# Residue Substitutions in a Nanobody Designed Against a Helix-Turn-Helix Regulator

The target is a helix-turn-helix transcriptional regulator from Enterobacteriaceae.

Target sequence: MNNKKETCYIKAHIERHDITVHVWISASLTEAECSVLELLLKGYNITQISKSRFRSIKTVSFQKYKIYKKLGIHNDITFWVDISLSPYVRIKFSGKDSTFKKCILPCPNYISMQ

Starting nanobody, numbered sequentially along the chain: QVQLQESGGGLVQPGSSLRLSCAASGFTFEDYGMHWVRQAPGKGPEWVSSIFWDGEFINYATSVKGRFSISRDNPSKTLYLQMNSLRPEDSAVYYCARGSKYILSYDPSKFKYRGQGTQVTVSS

The predicted pose of the binder on its target:
């Protein structure tokens, strides 16, 4: 049946570490938002995404805002911590003999920690 | 340029098994979710099963769960459907379909690309 909420799946290769990240997202992202998120996972900024997708910076910025809101990502600095801990996201890494695991606990460096 | 070619259908008795194959070309096979859809005469398309590139995400329609098994071989760009314990109500033309690169949809109306189909007839 088709009553299930559609899932976004993203496969992104991280060139620097020669690993692949697999991301399953249960939130309702559009095809365009999934495409933008793939590039964000690869470390692209808004200008690079705008060029790659042939869309205005304004459009990409709005799409990025919607993705962040839907997934509970607060800002670019906390992107990986927030997406890794998001209740809407499952992440898996694979590659050559990598023992790389997702970080479940926030890493130190929170300047504004209480 | 996307091409999908189904094979392996036939006329069988109830309780029999068949294995369907789908040869894919014209796209990066491993990047896409792949689906089986069937259509009986006078009925709309019915989603049967889906598999995504890593094999970790596999789903079946409730009517076939436990009897059918979907798999894929990415090096040979081939999708498979193993059909066991076939019933007369499984009789249909079976289509291989390419899904979205990102969105996991089970709605057959959203699959832009499918093959010509292979006929499966289960006759008592």
């Amino acid at each position: 049946m088709n009553n299930k909420k559609e899932t976004c799946y993203i496969k992104a290769h991280i060139e620097r570490h020669d690993i692949t990240v697999h991301v399953w997202i249960s939130a309702s992202l559009t095809e365009a938002e999934c495409s933008v998120l793939e590039l964000l996972l690869k470390g692209y900024n808004i200008t690079q995404i705008s060029k790659s997708r042939f869309r205005s910076i304004k459009t990409v910025s709005f799409q990025k805002y919607k993705i962040y809101k839907k997934l509970g990502i607060h800002n670019d600095i906390t992107f990986w911590v927030d997406i890794s801990l998001s209740p809407y996201v499952r992440i898996k890494f694979s590659g050559k003999d990598s023992t790389f695991k997702k970080c479940i606990l926030p890493c130190p460096n929170y300047i504004s920690m209480q | 340029q996307v091409q999908l070619q189904e094979s392996g259908g036939g006329l069988v008795q109830p309780g029999s098994s068949l294995r369907l194959s789908c040869a894919a070309s014209g796209f990066t096979f491993e990047d896409y979710g792949m689906h089986w859809v069937r259509q009986a005469p006078g009925k709309g398309p019915e989603w049967v099963s889906s598999i995504f590139w890593d094999g970790e995400f596999i789903n079946y329609a409730t009517s076939v769960k436990g009897r059918f098994s979907i798999s894929r071989d990415n090096p040979s760009k081939t999708l498979y459907l193993q059909m066991n314990s076939l019933r007369p109500e499984d009789s249909a033309v079976y289509y291989c379909a390419r899904g979205s690169k990102y969105i996991l949809s089970y709605d057959p109306s959203k699959f832009k690309y499918r093959g010509q189909g292979t006929q499966v007839t289960v006759s008592s």

All structures and binding outcomes described here are computed rather than measured.

1. The first mutant changes binder Phe52 to Ser and Glu56 to Asp. Phe52 has no lasting contact with the target, while Glu56 forms a salt bridge with target Lys92. The modelled complex appears far more stable than the starting one, and both substitutions are carried forward. The binder shifts, so that both new residues lie against target Tyr9 and Asp56 pairs with target Lys11. Smaller side chains may let this loop, CDR2, settle against the target strand, although their separate effects are unknown.

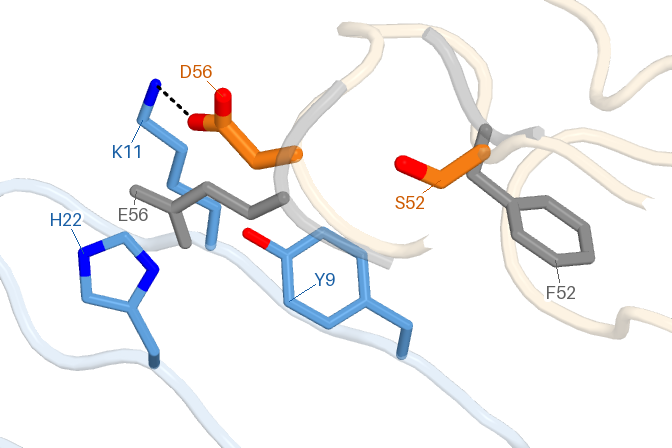
Phe52 to Ser and Glu56 to Asp near target Tyr9, Lys11 and His22, with the old binder laid onto the new pose (old side chains gray, new ones orange, target residues blue). The close-ups each come from a single predicted structure, whose polar contacts are dashed; the description keeps to bonds found in a majority of the models.

2. In the binder's CDR3 loop, Tyr102 to Gln is combined with Tyr106 to Ile. Tyr102 pairs its backbone with target Tyr9, rests against target Ile10 and helix residues Glu31, Cys34, Ser35 and Glu38, and hydrogen-bonds to both glutamates. Tyr106 runs along target Lys4 to Thr7. Predicted binding is greatly diminished. No reliable pose emerges, plausibly because aromatic packing is lost at one or both sites.

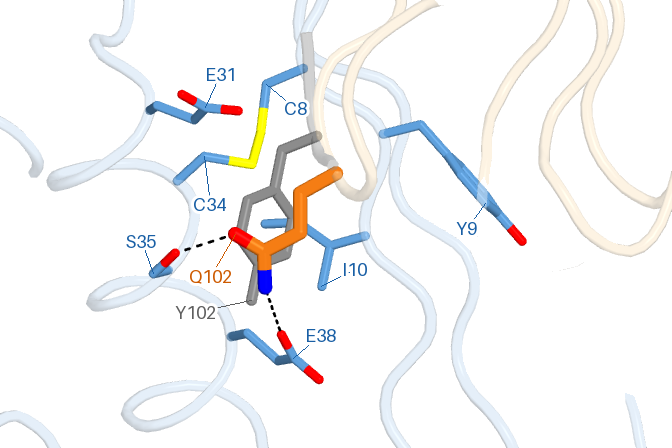
Tyr102 to Gln, with target Tyr9, Ile10, Glu31, Cys34 and Glu38.

3. Binder Asp54 to Gln replaces a salt-bridge partner of target Lys11, while Tyr102 to Asn replaces the ring between the target's strand and helix. The computed verdict is a large loss. The binder cannot be placed with confidence. Neutral amides presumably reproduce neither the charge nor the broad ring surface, but either substitution could be responsible.

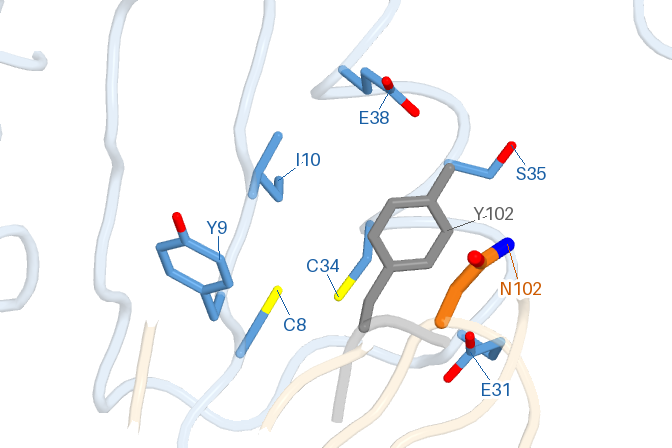
Tyr102 to Asn, laid onto the earlier pose, with target Tyr9, Ile10, Cys34 and Glu38.

4. Binder Ile103 to Ser alters a side chain that touches target Glu6, Thr30, Glu31 and Cys34. The substitution is predicted to weaken the interface greatly. No dependable binding arrangement remains. Since nothing else changes, the branched hydrocarbon of isoleucine probably fills space that a small, polar serine cannot.

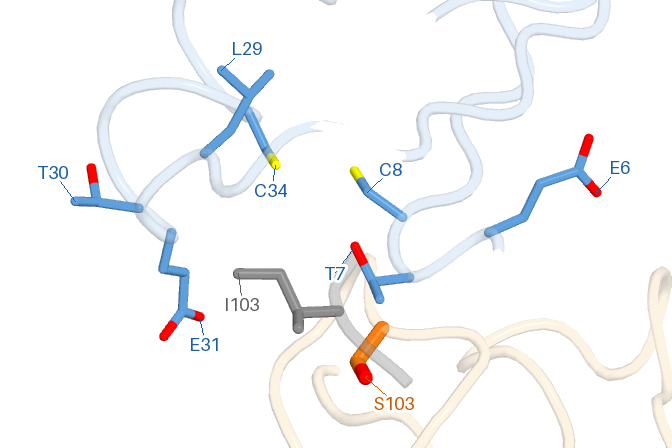
Ile103 to Ser, with target Glu6, Thr30, Glu31 and Cys34.

5. Binder Tyr102 to Phe removes the hydroxyl from the residue that hydrogen-bonds to target Glu38, and Ile103 to Glu adds charge to a position touching target Glu6 and Glu31. The expected consequence is much weaker binding. The pose is uncertain, but an acid placed between two target acids is likely to be repelled. The missing hydroxyl may add to the cost.

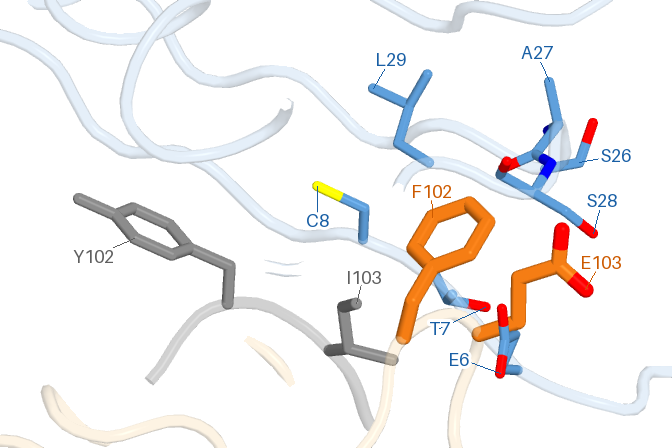
Tyr102 to Phe and Ile103 to Glu, laid onto the earlier pose, with target Glu6 to Cys8 and Ser26 to Leu29.

6. Binder Leu104 to Ser changes a residue whose only steady contact is a backbone hydrogen bond with target Thr7. The mutant is predicted to fall far short of the best design so far. It has no trustworthy pose, which the contacts do not explain, since serine can make the same bond. Leucine may help to shape the loop.

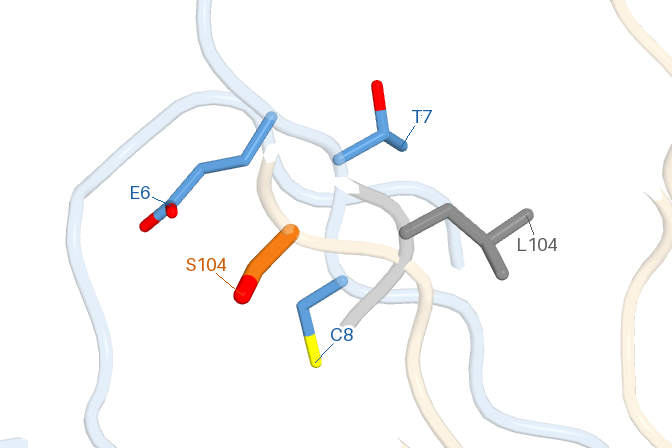
Leu104 to Ser, laid onto the earlier pose, with target Glu6, Thr7 and Cys8.

7. Binder Tyr102 to Phe is next paired with Ser105 to Arg. Tyr102 lies against the target helix, whereas Ser105 only grazes target Lys5 and Glu6. The modelled complex appears far less stable than that of the best design so far. Phe102 keeps most of the packing but loses the hydrogen bonds to target Glu31 and Glu38, and Arg105 scarcely reaches target Thr7. This suggests that the hydroxyl matters, although the arginine may share the blame.

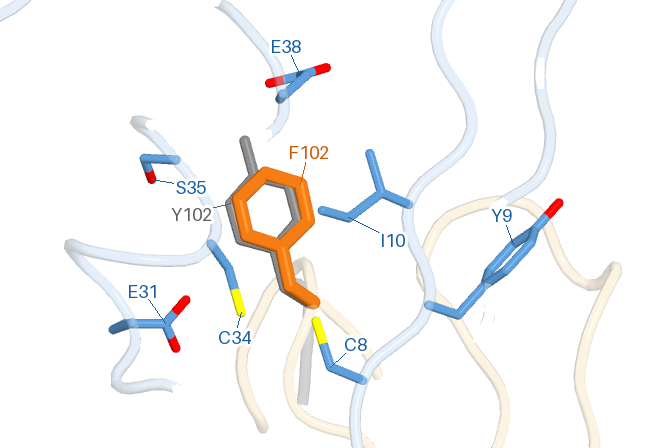
Tyr102 to Phe, with target Ile10, Glu31, Cys34, Ser35 and Glu38.

8. This mutant carries Phe57 to Trp and Leu104 to Ala. Binder Phe57 covers target Thr7, Tyr9 and Trp24, and Leu104 bonds to the backbone of that same threonine. Predicted binding is diminished. Trp57 additionally reaches target Glu6 and Cys8, and Ala104 keeps the backbone bond, but binder Tyr102 and Ile103 lose some of their packing. The wider contact in CDR2 seems not to compensate for a poorer fit of CDR3.

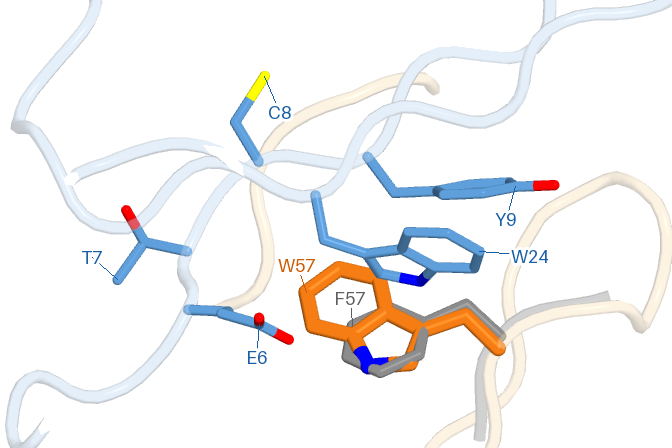
Phe57 to Trp, with target Glu6 to Tyr9 and Trp24.

9. Binder Asp56 to Ser replaces a residue that leans on target Tyr9 and pairs with target Lys11. The computed verdict is a large loss. No convincing pose is found. Serine can form hydrogen bonds but not a salt bridge, so the negative charge is probably what this position contributes.

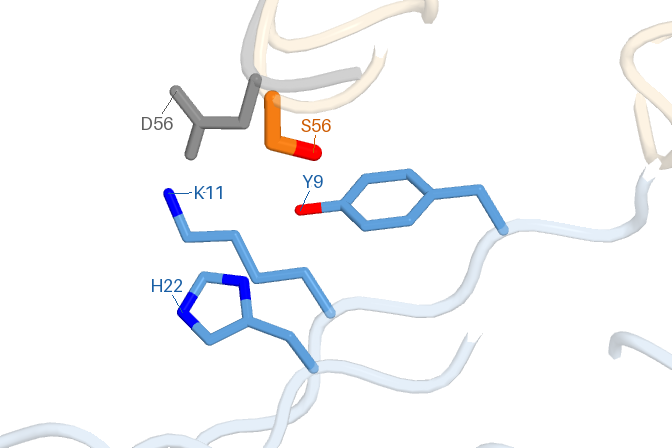
Asp56 to Ser, laid onto the earlier pose, with target Tyr9, Lys11 and His22.

10. Trp53 to Tyr and Phe111 to Tyr change two binder residues that have no persistent target contact at this stage. Together they are predicted to strengthen the interface, and the mutant becomes the best design so far. Tyr53 now rests against target Tyr9, while Tyr111 still makes no steady contact. Position 53 is therefore the likelier source of the gain, although an indirect effect of Tyr111 remains possible.

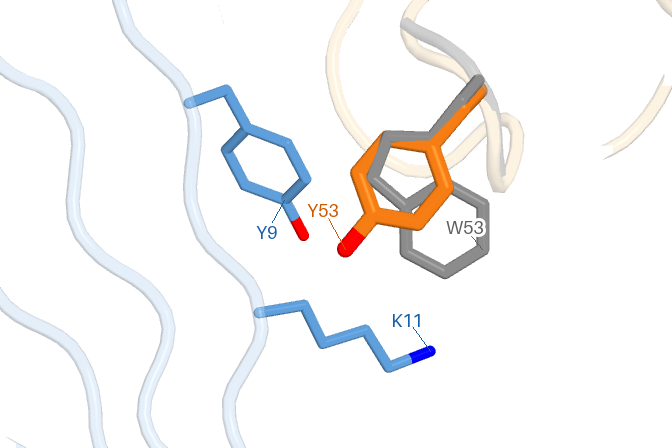
Trp53 to Tyr, with target Tyr9 and Lys11.

11. Binder Tyr53 to Lys and Asp56 to Ser replace the ring against target Tyr9 and an acid paired with target Lys11. The expected consequence is much weaker binding. Lys53 still touches target Tyr9, but Ser56 only brushes the surface, and binder Phe57 loses contact with target Thr7 and Tyr9. Both substitutions make the loop less negative, which probably suits the nearby target lysine poorly.

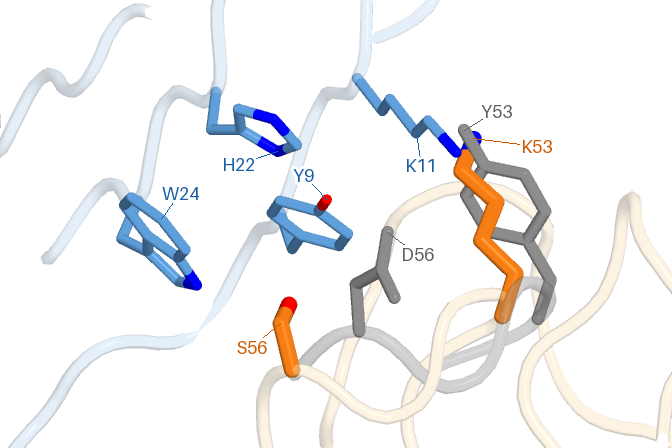
Tyr53 to Lys and Asp56 to Ser, with target Tyr9, Lys11, His22 and Trp24.

12. Binder Phe57 to Ile exchanges the ring over target Thr7, Tyr9 and Trp24 for a branched side chain. The mutant is predicted to underperform the best design so far. Ile57 keeps the two aromatic neighbours but misses the threonine, and binder Tyr102 loses contact with target Glu31. Phenylalanine may be the best size for this patch, since the mutant containing tryptophan also fares worse, albeit with a second substitution.

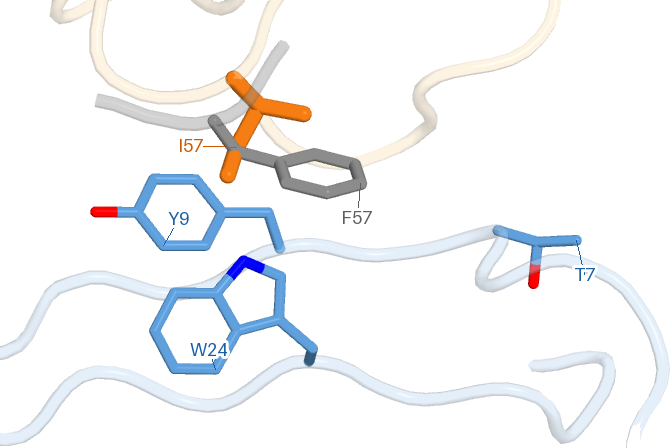
Phe57 to Ile, with target Thr7, Tyr9 and Trp24.

13. Binder Ser52 to Phe restores the original residue where serine touches target Tyr9, and Asp56 to Gly removes a side chain paired with target Lys11. The modelled complex appears less stable than that of the best design so far. Gly56 makes no lasting contact, and Phe52 meets target Tyr9 while binder Tyr53 and Phe57 lose it, perhaps through crowding. The loss is milder than in the Ser56 mutants, so charge alone is unlikely to explain the behaviour of position 56.

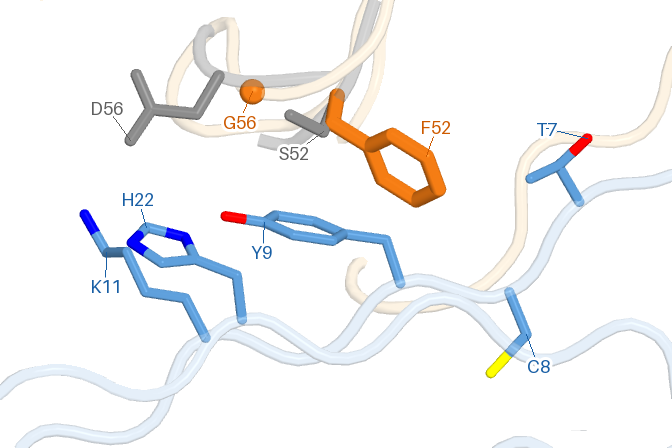
Ser52 to Phe and Asp56 to Gly, with target Thr7, Tyr9, Lys11 and His22.

14. Binder Tyr106 to Lys changes a residue that pairs with the backbone of target Lys5, lies against target Lys5 and Glu6, and hydrogen-bonds to target Thr7. Predicted binding is enhanced, and the substitution is carried forward. Lys106 retains the contacts with target Lys5, while target Glu6 gains packing from binder Ser105 and a salt bridge from binder Lys110. The benefit may thus be indirect, with removal of the ring opening the glutamate to other partners.

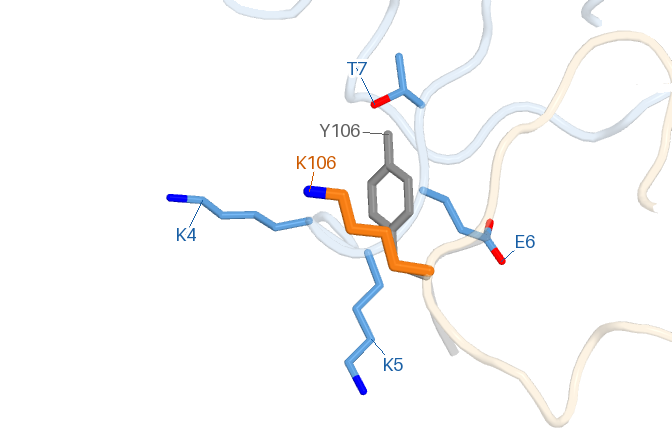
Tyr106 to Lys, with target Lys4, Lys5, Glu6 and Thr7.

15. This mutant combines Tyr53 to Trp with Lys101 to Tyr. Binder Tyr53 touches target Tyr9 and bonds to the backbone of target Lys11, while binder Lys101 bonds through its own backbone to target Glu31. The computed verdict is roughly neutral, and neither substitution is kept. Trp53 lies against target Lys11, and Tyr101 only skims target Glu31. The new packing may offset the lost hydrogen bonds.

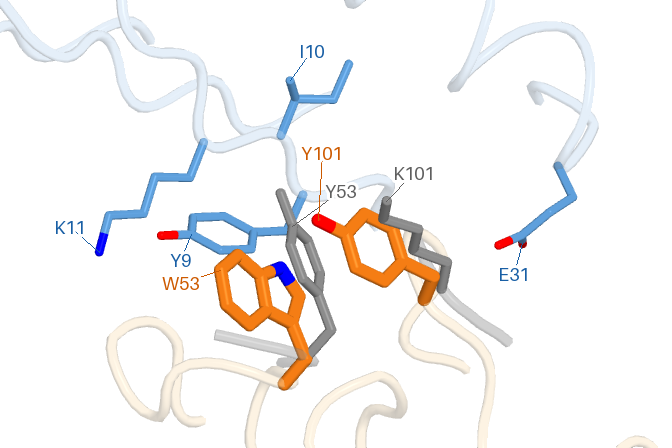
Tyr53 to Trp and Lys101 to Tyr, with target Tyr9, Ile10, Lys11 and Glu31.

16. Binder Asp56 to Ser and Leu104 to Ser alter a salt-bridge partner of target Lys11 and the backbone partner of target Thr7. The pair is predicted to weaken the interface greatly. Ser104 keeps the backbone bond and Ser56 hydrogen-bonds to target Tyr9, but target Lys11 loses both that salt bridge and its bond to binder Tyr53. The new hydrogen bond is apparently a poor replacement, and the outcome agrees with those of each substitution alone.

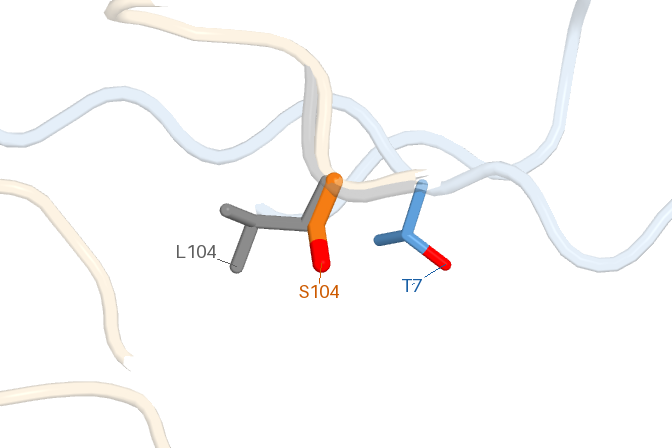
Leu104 to Ser, with target Thr7.

The best design overall is mutant 14, which carries Phe52 to Ser, Trp53 to Tyr, Glu56 to Asp, Tyr106 to Lys and Phe111 to Tyr. Its interface is modelled with confidence, and it is predicted to bind far better than the starting nanobody.

Final sequence: QVQLQESGGGLVQPGSSLRLSCAASGFTFEDYGMHWVRQAPGKGPEWVSSISYDGDFINYATSVKGRFSISRDNPSKTLYLQMNSLRPEDSAVYYCARGSKYILSKDPSKYKYRGQGTQVTVSS

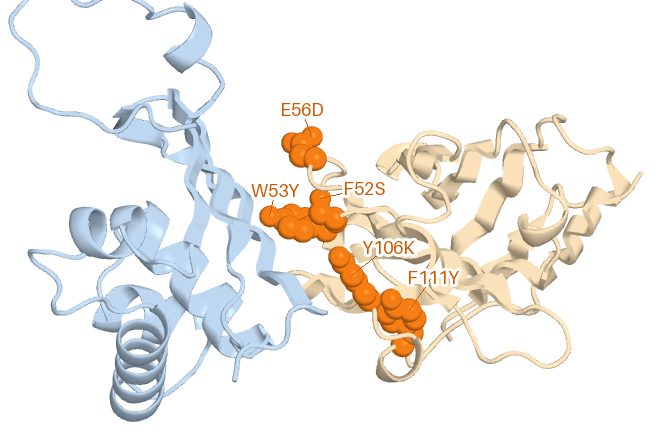
The whole final complex, with the target in pale blue, the binder in pale orange and the side chains that differ from the start as orange spheres.

The predictions favor a binder whose CDR3 runs along the target strand, with positions 102, 104 and 106 forming backbone bonds to target Tyr9, Thr7 and Lys5, respectively. Within that loop they favor tyrosine at 102, offering a ring and a hydroxyl to the target helix, and the hydrophobic isoleucine and leucine at 103 and 104. Lysine is preferred to tyrosine at 106, with binder Lys110 then pairing with target Glu6.

In CDR2 they favor aspartates at 54 and 56 facing target Lys11, with the clearer evidence for 56. Around target Tyr9 they favor a small residue at 52, an aromatic ring at 53 and phenylalanine at 57, although 52 and 53 are only ever varied alongside other positions. They argue against replacing Tyr102, placing serine or an acid at 103, shrinking Leu104, or removing the carboxylate at 56.